Engineer: The target is an SRPBCC family protein from Anaerolineae: MGYAQATNDIHAPIEAVWDALNDINQTPAWVEGLERAEVITPPPYGVGTIYTDYNRLGPFLQVTNWQITRFEPYAQQVHESQSRVLPSAMTLTLTAIPEGARLDMAVDYRFLPRFGMMGRLLEKWVMNRLLAQVLKQNQVNLNTYLRHTG

The starting minibinder is: GNMSPEVDREMDEANPRIFGRPSPEIYVIEDDVEEGTEEGEEQDRSEAKFMERFAEMSAEYLRDVDEILRRHAQ

In silico complex, binder last:
Amino acid sequence: MGYAQATNDIHAPIEAVWDALNDINQTPAWVEGLERAEVITPPPYGVGTIYTDYNRLGPFLQVTNWQITRFEPYAQQVHESQSRVLPSAMTLTLTAIPEGARLDMAVDYRFLPRFGMMGRLLEKWVMNRLLAQVLKQNQVNLNTYLRHTG
Amino acid sequence: GNMSPEVDREMDEANPRIFGRPSPEIYVIEDDVEEGTEEGEEQDRSEAKFMERFAEMSAEYLRDVDEILRRHAQ
């Protein structure tokens, strides 16, 4: 029952933003805490694509497999994970705006499902805000990344 | 959220101070590990350490949040 969201205006053409979201192997350049990411399924990129990422949070390194379950070009994609500690569905939504694109990043998740009420309390009091801040920082980083690579 | 911009900023600054703190121990958590194997037992131990350490960091974070909220409630 956890949820986190961040929305920001990205000052780059919507096509460039979309391409950056699809370029999984390069996402460590702008995603906070991400050390490595690798697509493991063959092209084309879209529904059914599986990738692995390596996320660092303090002393923890989480190795997570993600699968794309929805893919609407230049509009929306959904990534799902069956993580043992943080099963999640991440929704990335793009909207064209005059100065570039508006990116909405939303995560529905369950924290520590094997630990019952403790997981629910940590969702409510800690994780919702922690993840929202990470999403906000990723939006800022993406803006910077696209100014330097675009 | 439901908070003033100053309180939001202070709470956001507390996140990396606590959750980004370096640690000499690294705990790896992997999704694709079979239960009932040596690897699965190692993963179970790592998850328990994750929960324990995260709860400790969360308690520290929540104490900082409580102090921030008290300062702004006057």
């Amino acid at each position: 029952m956890g949820y986190a969201q961040a929305t920001n205006d990205i000052h780059a053409p919507i096509e460039a933003v979309w391409d950056a979201l699809n370029d999984i192997n390069q996402t460590p350049a702008w995603v906070e805490g991400l050390e490595r990411a690798e697509v493991i399924t063959p092209p084309p990129y879209g529904v059914g694509t599986i990738y692995t990422d390596y996320n660092r949070l303090g002393p923890f390194l989480q190795v997570t497999n993600w699968q794309i379950t929805r893919f609407e070009p230049y509009a929306q994609q959904v990534h799902e994970s069956q993580s043992r500690v943080l099963p999640s569905a991440m929704t990335l939504t793009l909207t064209a705006i005059p100065e570039g694109a508006r990116l909405d990043m939303a995560v529905d998740y369950r924290f520590l499902p094997r630990f019952g009420m403790m997981g629910r309390l940590l969702e409510k009091w800690v994780m919702n805000r922690l993840l929202a801040q990470v999403l906000k920082q990723n939006q800022v980083n993406l803006n910077t990344y696209l100014r330097h690579t675009g | 959220g439901n908070m003033s911009p100053e309180v939001d900023r202070e709470m956001d600054e507390a996140n990396p101070r606590i959750f980004g703190r370096p640690s000499p121990e690294i705990y790896v958590i992997e999704d694709d590990v079979e239960e009932g194997t040596e690897e699965g037992e190692e993963q179970d131990r790592s998850e328990a350490k994750f929960m324990e350490r995260f709860a400790e960091m969360s308690a520290e974070y929540l104490r900082d949040v409580d102090e921030i909220l008290r300062r702004h409630a006057q």

Analyst: All structures and binding effects here are computed, not measured.

Engineer: The first step is Y61L, in binder helix 2, where the tyrosine rests on target V126. Is this variant predicted to be the better binder?

Analyst: No, it is predicted far worse, so the starting design remains the incumbent. No reliable bound arrangement emerges. Leucine may lack the reach and broad face of the ring.

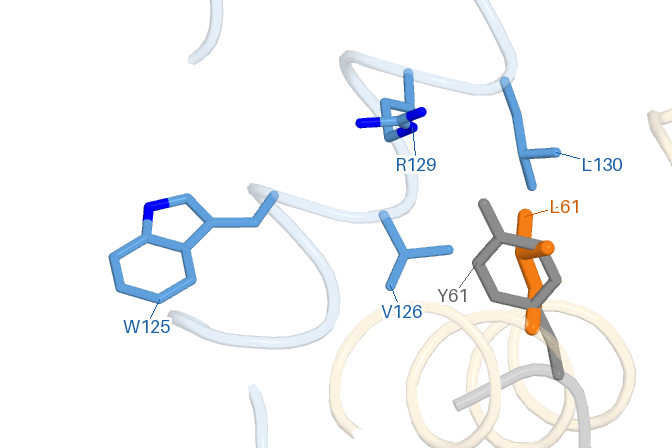
Y61L near target V126 and R129, with the old side chain gray, the new one orange and target residues blue. Dashes in these pictures mark polar contacts in a single prediction; the text goes by what most predictions agree on, which may be fewer bonds.

Engineer: Next is I29W+V33Q. Binder I29 pairs its strand backbone with target L61 and V63 and touches V85, while binder loop residue V33 grazes target R84. What is the net effect?

Analyst: A large predicted loss, with no trustworthy placement of the binder. Tryptophan may crowd the paired strands, but the two edits cannot be separated.

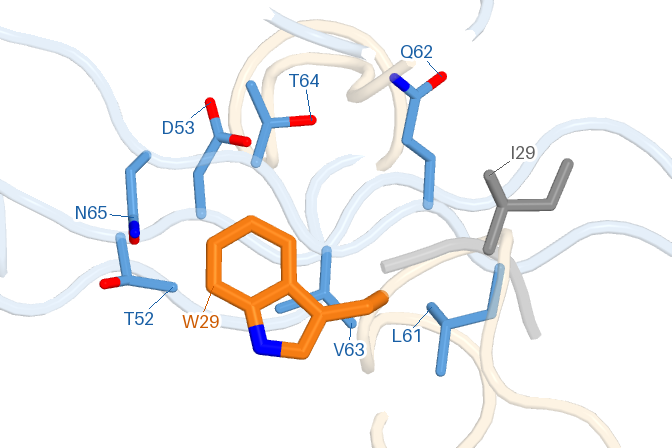
I29W, with the variant overlaid on the earlier pose, near target L61, Q62 and V63.

Engineer: F19, in binder helix 1, touches target V126 and L130 and shares a backbone hydrogen bond with G58. With F19I, is binding predicted to drop?

Analyst: Yes, steeply, and the binding arrangement becomes uncertain. A shorter, branched side chain probably cannot stand in for an aromatic ring here.

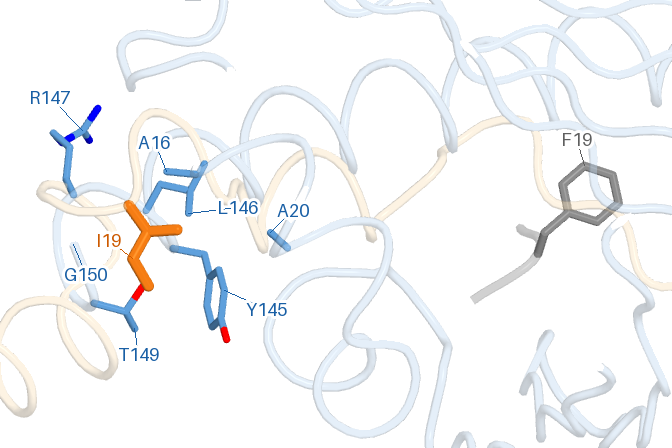
F19I, with the variant overlaid on the earlier pose, alongside target A16, A20 and Y145.

Engineer: In binder helix 2, F50 touches target F60, V85, F111 and L112, and binder L62 lies against target W125 and V126. Would F50M+L62D beat the incumbent?

Analyst: Probably not; it is predicted to fall far short, without a dependable pose. Losing a ring and putting a charge against a nonpolar surface could both be costly.

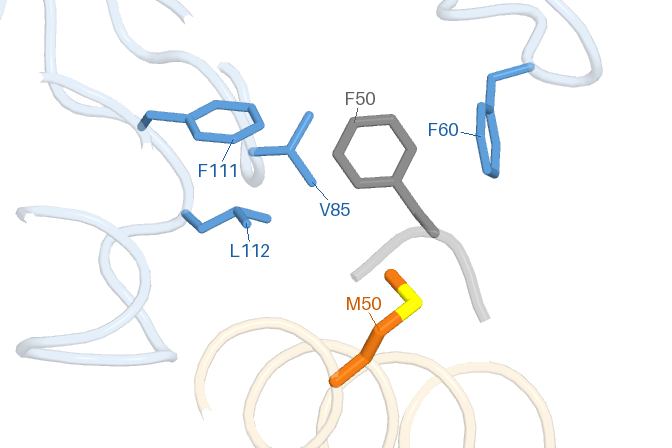
F50M, with the variant overlaid on the earlier pose, among target F60, V85, F111 and L112.

Engineer: Binder D8, in helix 1, forms a salt bridge with target R129. Binder M51, in helix 2, touches target L112, F115 and M118. Does D8E+M51F raise binding?

Analyst: It doesn't; predicted binding is flat, so neither edit is kept. E8 retains the bridge, while F51 touches target V85 and F115. This looks like an even exchange of nonpolar contacts.

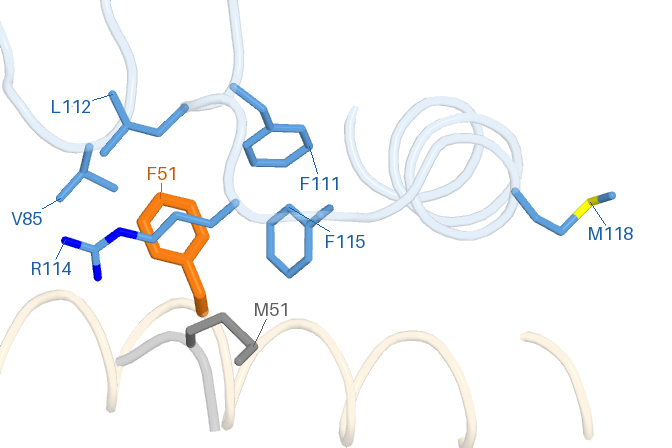
M51F beside target V85, L112, F115 and M118.

Engineer: R53, in binder helix 2, leans on target F60. Is R53W predicted to bind better?

Analyst: Yes, predicted better, and it becomes the incumbent. W53 spreads across target L57, G58, P59 and F60, and binder I29 and K49 also reach F60. The broad indole probably covers this uncharged turn better than a flexible, charged arginine.

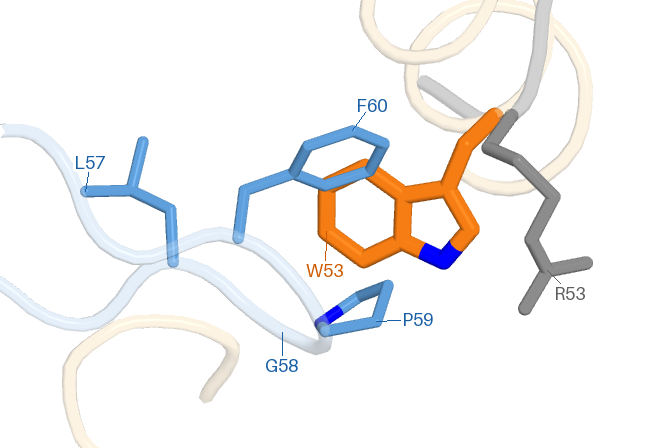
R53W beside target L57, G58, P59 and F60.

Engineer: Binder E47, in helix 2, forms salt bridges with target R84 and R114 and touches V85. What is the net effect of E47H?

Analyst: None is predicted, so the incumbent stays. H47 keeps only the V85 contact. The bridges may be dispensable because other binder acids also serve these arginines.

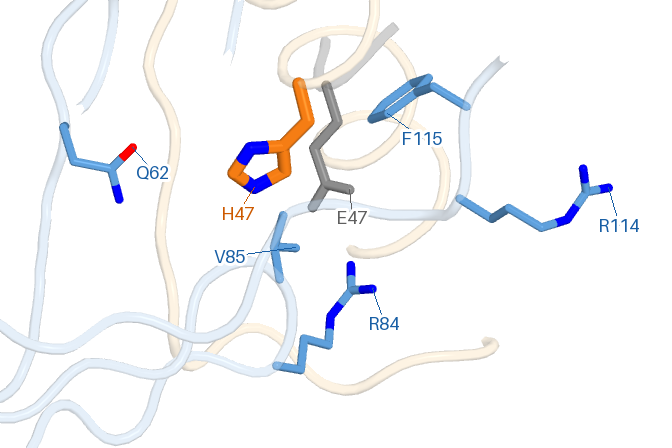
E47H near target R84, V85 and R114.

Engineer: Its neighbor A48 only brushes target F115. Assuming A48T, is binding predicted to drop?

Analyst: No, it is predicted to stay level, and alanine is retained. T48 hydrogen-bonds to target R114 and sits against F115, but the added contacts bring no evident benefit.

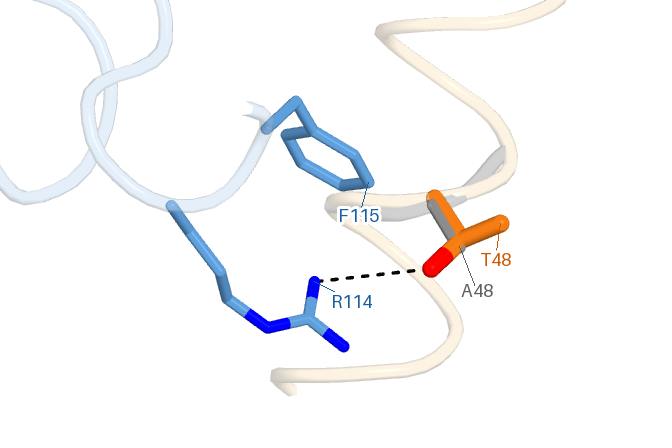
A48T beside target R114 and F115.

Engineer: In binder helix 1, M11 touches target R129, and binder F19 now touches target L57, L130 and V134. Would M11L+F19Y beat the incumbent?

Analyst: Probably not; they are predicted even, and the incumbent stands. The L11 backbone hydrogen-bonds to target Q133, while Y19 has no lasting contact. Keeping a ring may matter, though the contacts don't explain why this fares so differently from F19I.

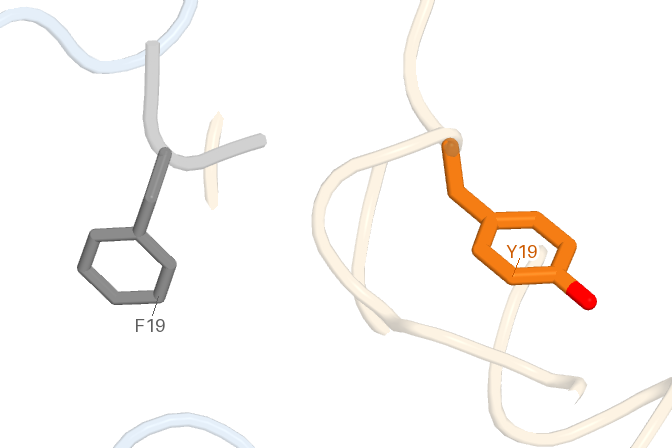
F19Y, with the old binder overlaid on the new pose and no target residue near enough to draw.

Engineer: Binder I18, in helix 1, bonds through its backbone to target G58, and binder loop residue I26 touches target R56. Say whether I18V+I26L raises binding.

Analyst: It doesn't; computed binding is flat, and both edits are dropped. V18 keeps the backbone bond, and L26 touches target R56 and L61. These conservative swaps seem to do much the same jobs.

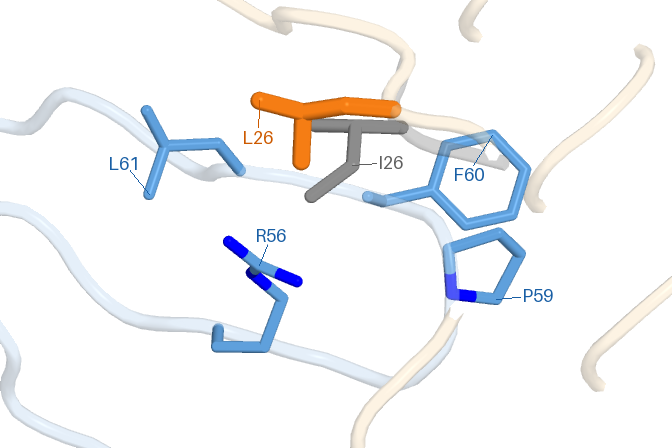
I26L near target R56 and L61.

Engineer: N15, in binder helix 1, touches target L130 and hydrogen-bonds to Q133. Is N15M predicted to be the better binder?

Analyst: Yes, predicted better, so it joins R53W in the incumbent. M15 lies against target R129 and L130. A flexible nonpolar chain probably suits the leucine and the arginine's hydrocarbon stem better than an amide does.

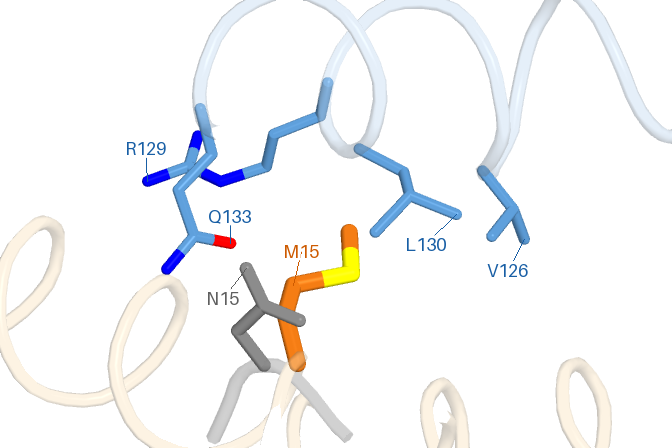
N15M beside target R129, L130 and Q133.

Engineer: In binder helix 2, D44 forms salt bridges with target R84 and R114, while binder F50 sits among target L57, F60, V85, F111 and L112. What does D44Y+F50W do overall?

Analyst: It gives a predicted net loss. Y44 touches target R84 but forfeits the bridges, and W50 loses target L57 and V85. Either the missing charge or the oversized ring could be responsible.

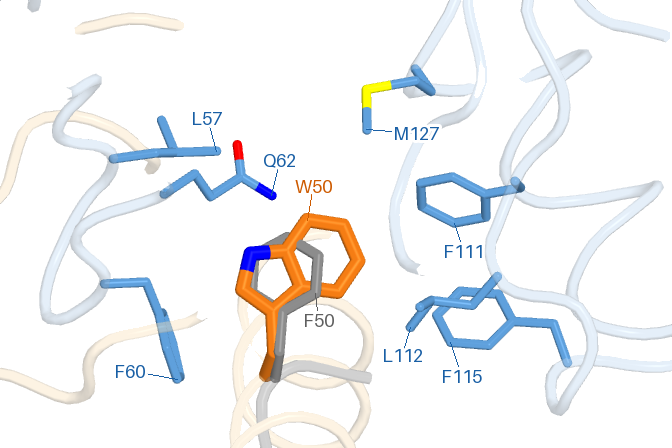
F50W among target L57, F60, F111 and L112.

Engineer: Binder loop residue S23 touches target P59, and binder D66, in helix 2, has no consistent contact. With S23T+D66R, is binding predicted to drop?

Analyst: Yes, a drop is predicted. T23 still touches target P59 and R66 stays unengaged, so their contacts offer no clear explanation.

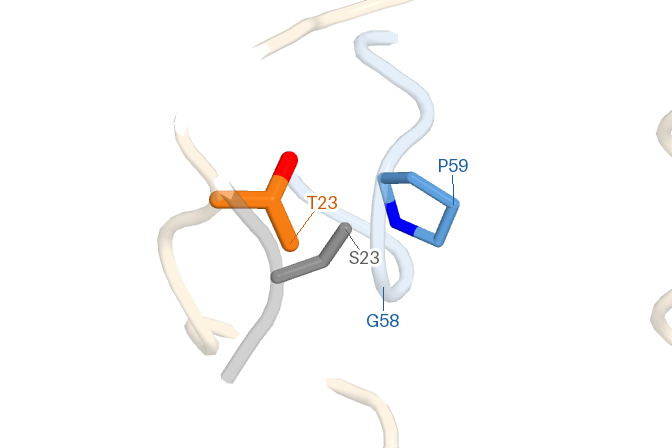
S23T beside target G58 and P59.

Engineer: Binder M11 rests on target R129, and binder strand residue V28 skims target L61 and V63. Would M11Y+V28M outdo the incumbent?

Analyst: Probably not; it is expected to fall short. Y11 keeps target R129 and M28 settles against target L61. Contacts shift elsewhere, with binder F54 leaving target L57, but the cause remains unclear.

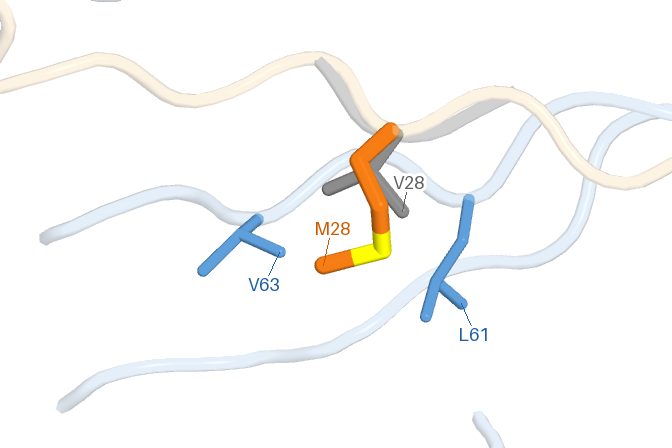
V28M beside target L61 and V63.

Engineer: Back to binder F50, in its nonpolar cluster of target L57, F60, V85, F111 and L112. Does F50V alone raise binding?

Analyst: It doesn't; it lowers predicted binding. V50 reaches only target F60 and L112, so valine is probably too small to span the cluster.

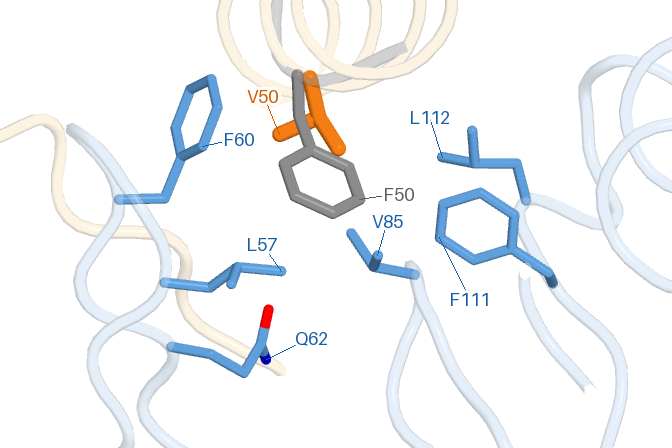
F50V among target L57, F60, V85, F111 and L112.

Engineer: S46I+F50Y changes that same phenylalanine along with binder S46, a helix turn away, which just grazes target F60. Is it predicted to bind better?

Analyst: Yes, predicted better, and both edits enter the incumbent. I46 presses on target F60. Y50 keeps the cluster apart from L57 and hydrogen-bonds to target Q62. Added nonpolar cover and the new hydroxyl may both help; neither is tested alone.

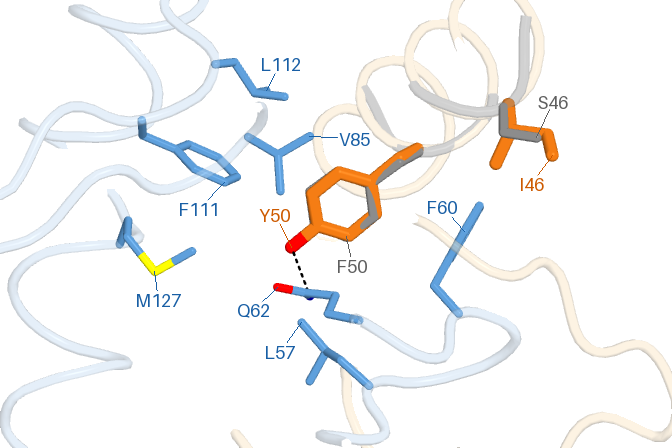
S46I+F50Y near target F60, Q62, V85 and F111.

Engineer: Binder S23 now touches target P59 and makes a backbone hydrogen bond to target R56. What is the net effect of S23T by itself?

Analyst: A net loss in predicted binding. T23 loses that bond and hardly meets P59. Its extra methyl may disturb the loop, which could also account for the result with S23T+D66R.

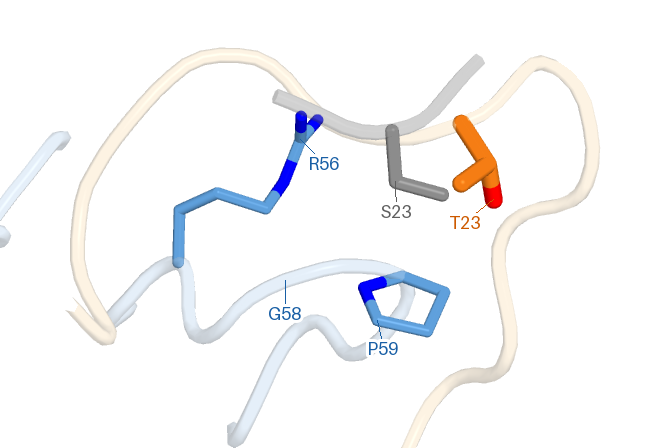
S23T near target R56, G58 and P59.

Engineer: Binder loop residue D32 hydrogen-bonds to target N65, and binder W53 covers target L57 through F60. Assuming D32Q+W53F, is binding predicted to drop?

Analyst: Yes, it is predicted to fall. Q32 loses the bond and merely brushes target Q82, while F53 covers only target P59 and F60. The smaller ring plausibly matters, but so might the loop edit.

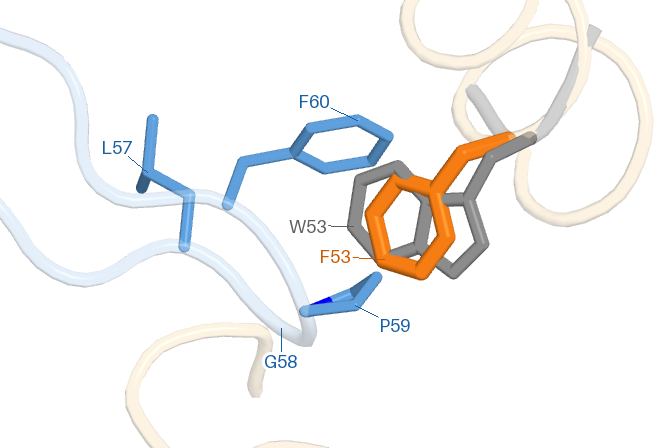
W53F beside target L57, G58, P59 and F60.

Engineer: Binder D12, in helix 1, forms a salt bridge with target R129 and touches Q133, while binder V28 skims target L61 and V63. Would D12S+V28M beat the incumbent?

Analyst: Probably not; they are predicted even. S12 hydrogen-bonds to target R129 and Q133, perhaps making up for the bridge, and M28 remains peripheral. That hints that M11Y was the costly edit earlier, though the backgrounds differ.

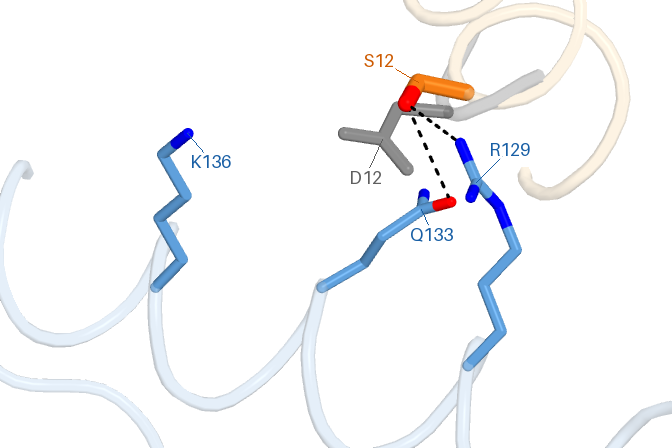
D12S near target R129, Q133 and K136.

Engineer: Which design is best overall?

Analyst: The one carrying N15M+S46I+F50Y+R53W. It is predicted to bind far better than the start, with a confidently modelled interface: GNMSPEVDREMDEAMPRIFGRPSPEIYVIEDDVEEGTEEGEEQDRIEAKYMEWFAEMSAEYLRDVDEILRRHAQ

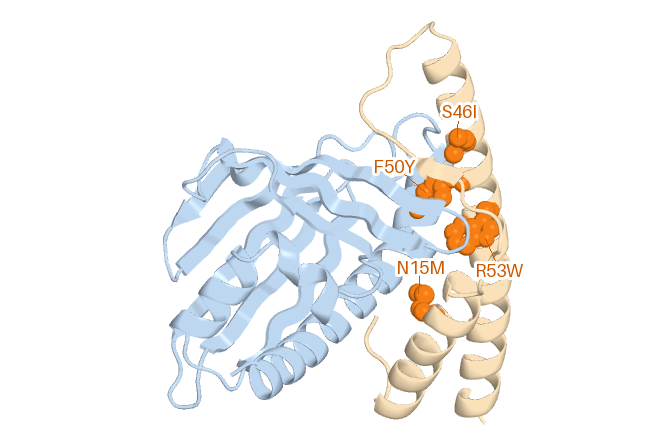
The whole final complex, with the target pale blue, the binder pale orange and side chains that differ from the start as orange spheres.

Engineer: What does this target want from a binder?

Analyst: The predictions favor broad nonpolar cover around target F60: tryptophan at binder position 53 and a single aromatic ring at 50, best as tyrosine together with isoleucine at 46. Beside these, binder Y27 and I29 pair their backbones with the target's strand. Along the target helix bearing V126 and L130, the predictions favor methionine at binder position 15 and retaining aromatics at 19 and 61, with binder F54 linking the two patches.

Binder acids such as D8, D12, D44 and E47 meet the target's arginines, although those at 12 and 47 appear replaceable. The predictions argue against smaller aliphatic residues at binder positions 19, 50 and 61, and against threonine at 23. With less certainty, since these come from paired edits, they also disfavor great bulk at 29 or 50, losing the acid at 44, and a negative charge at 62.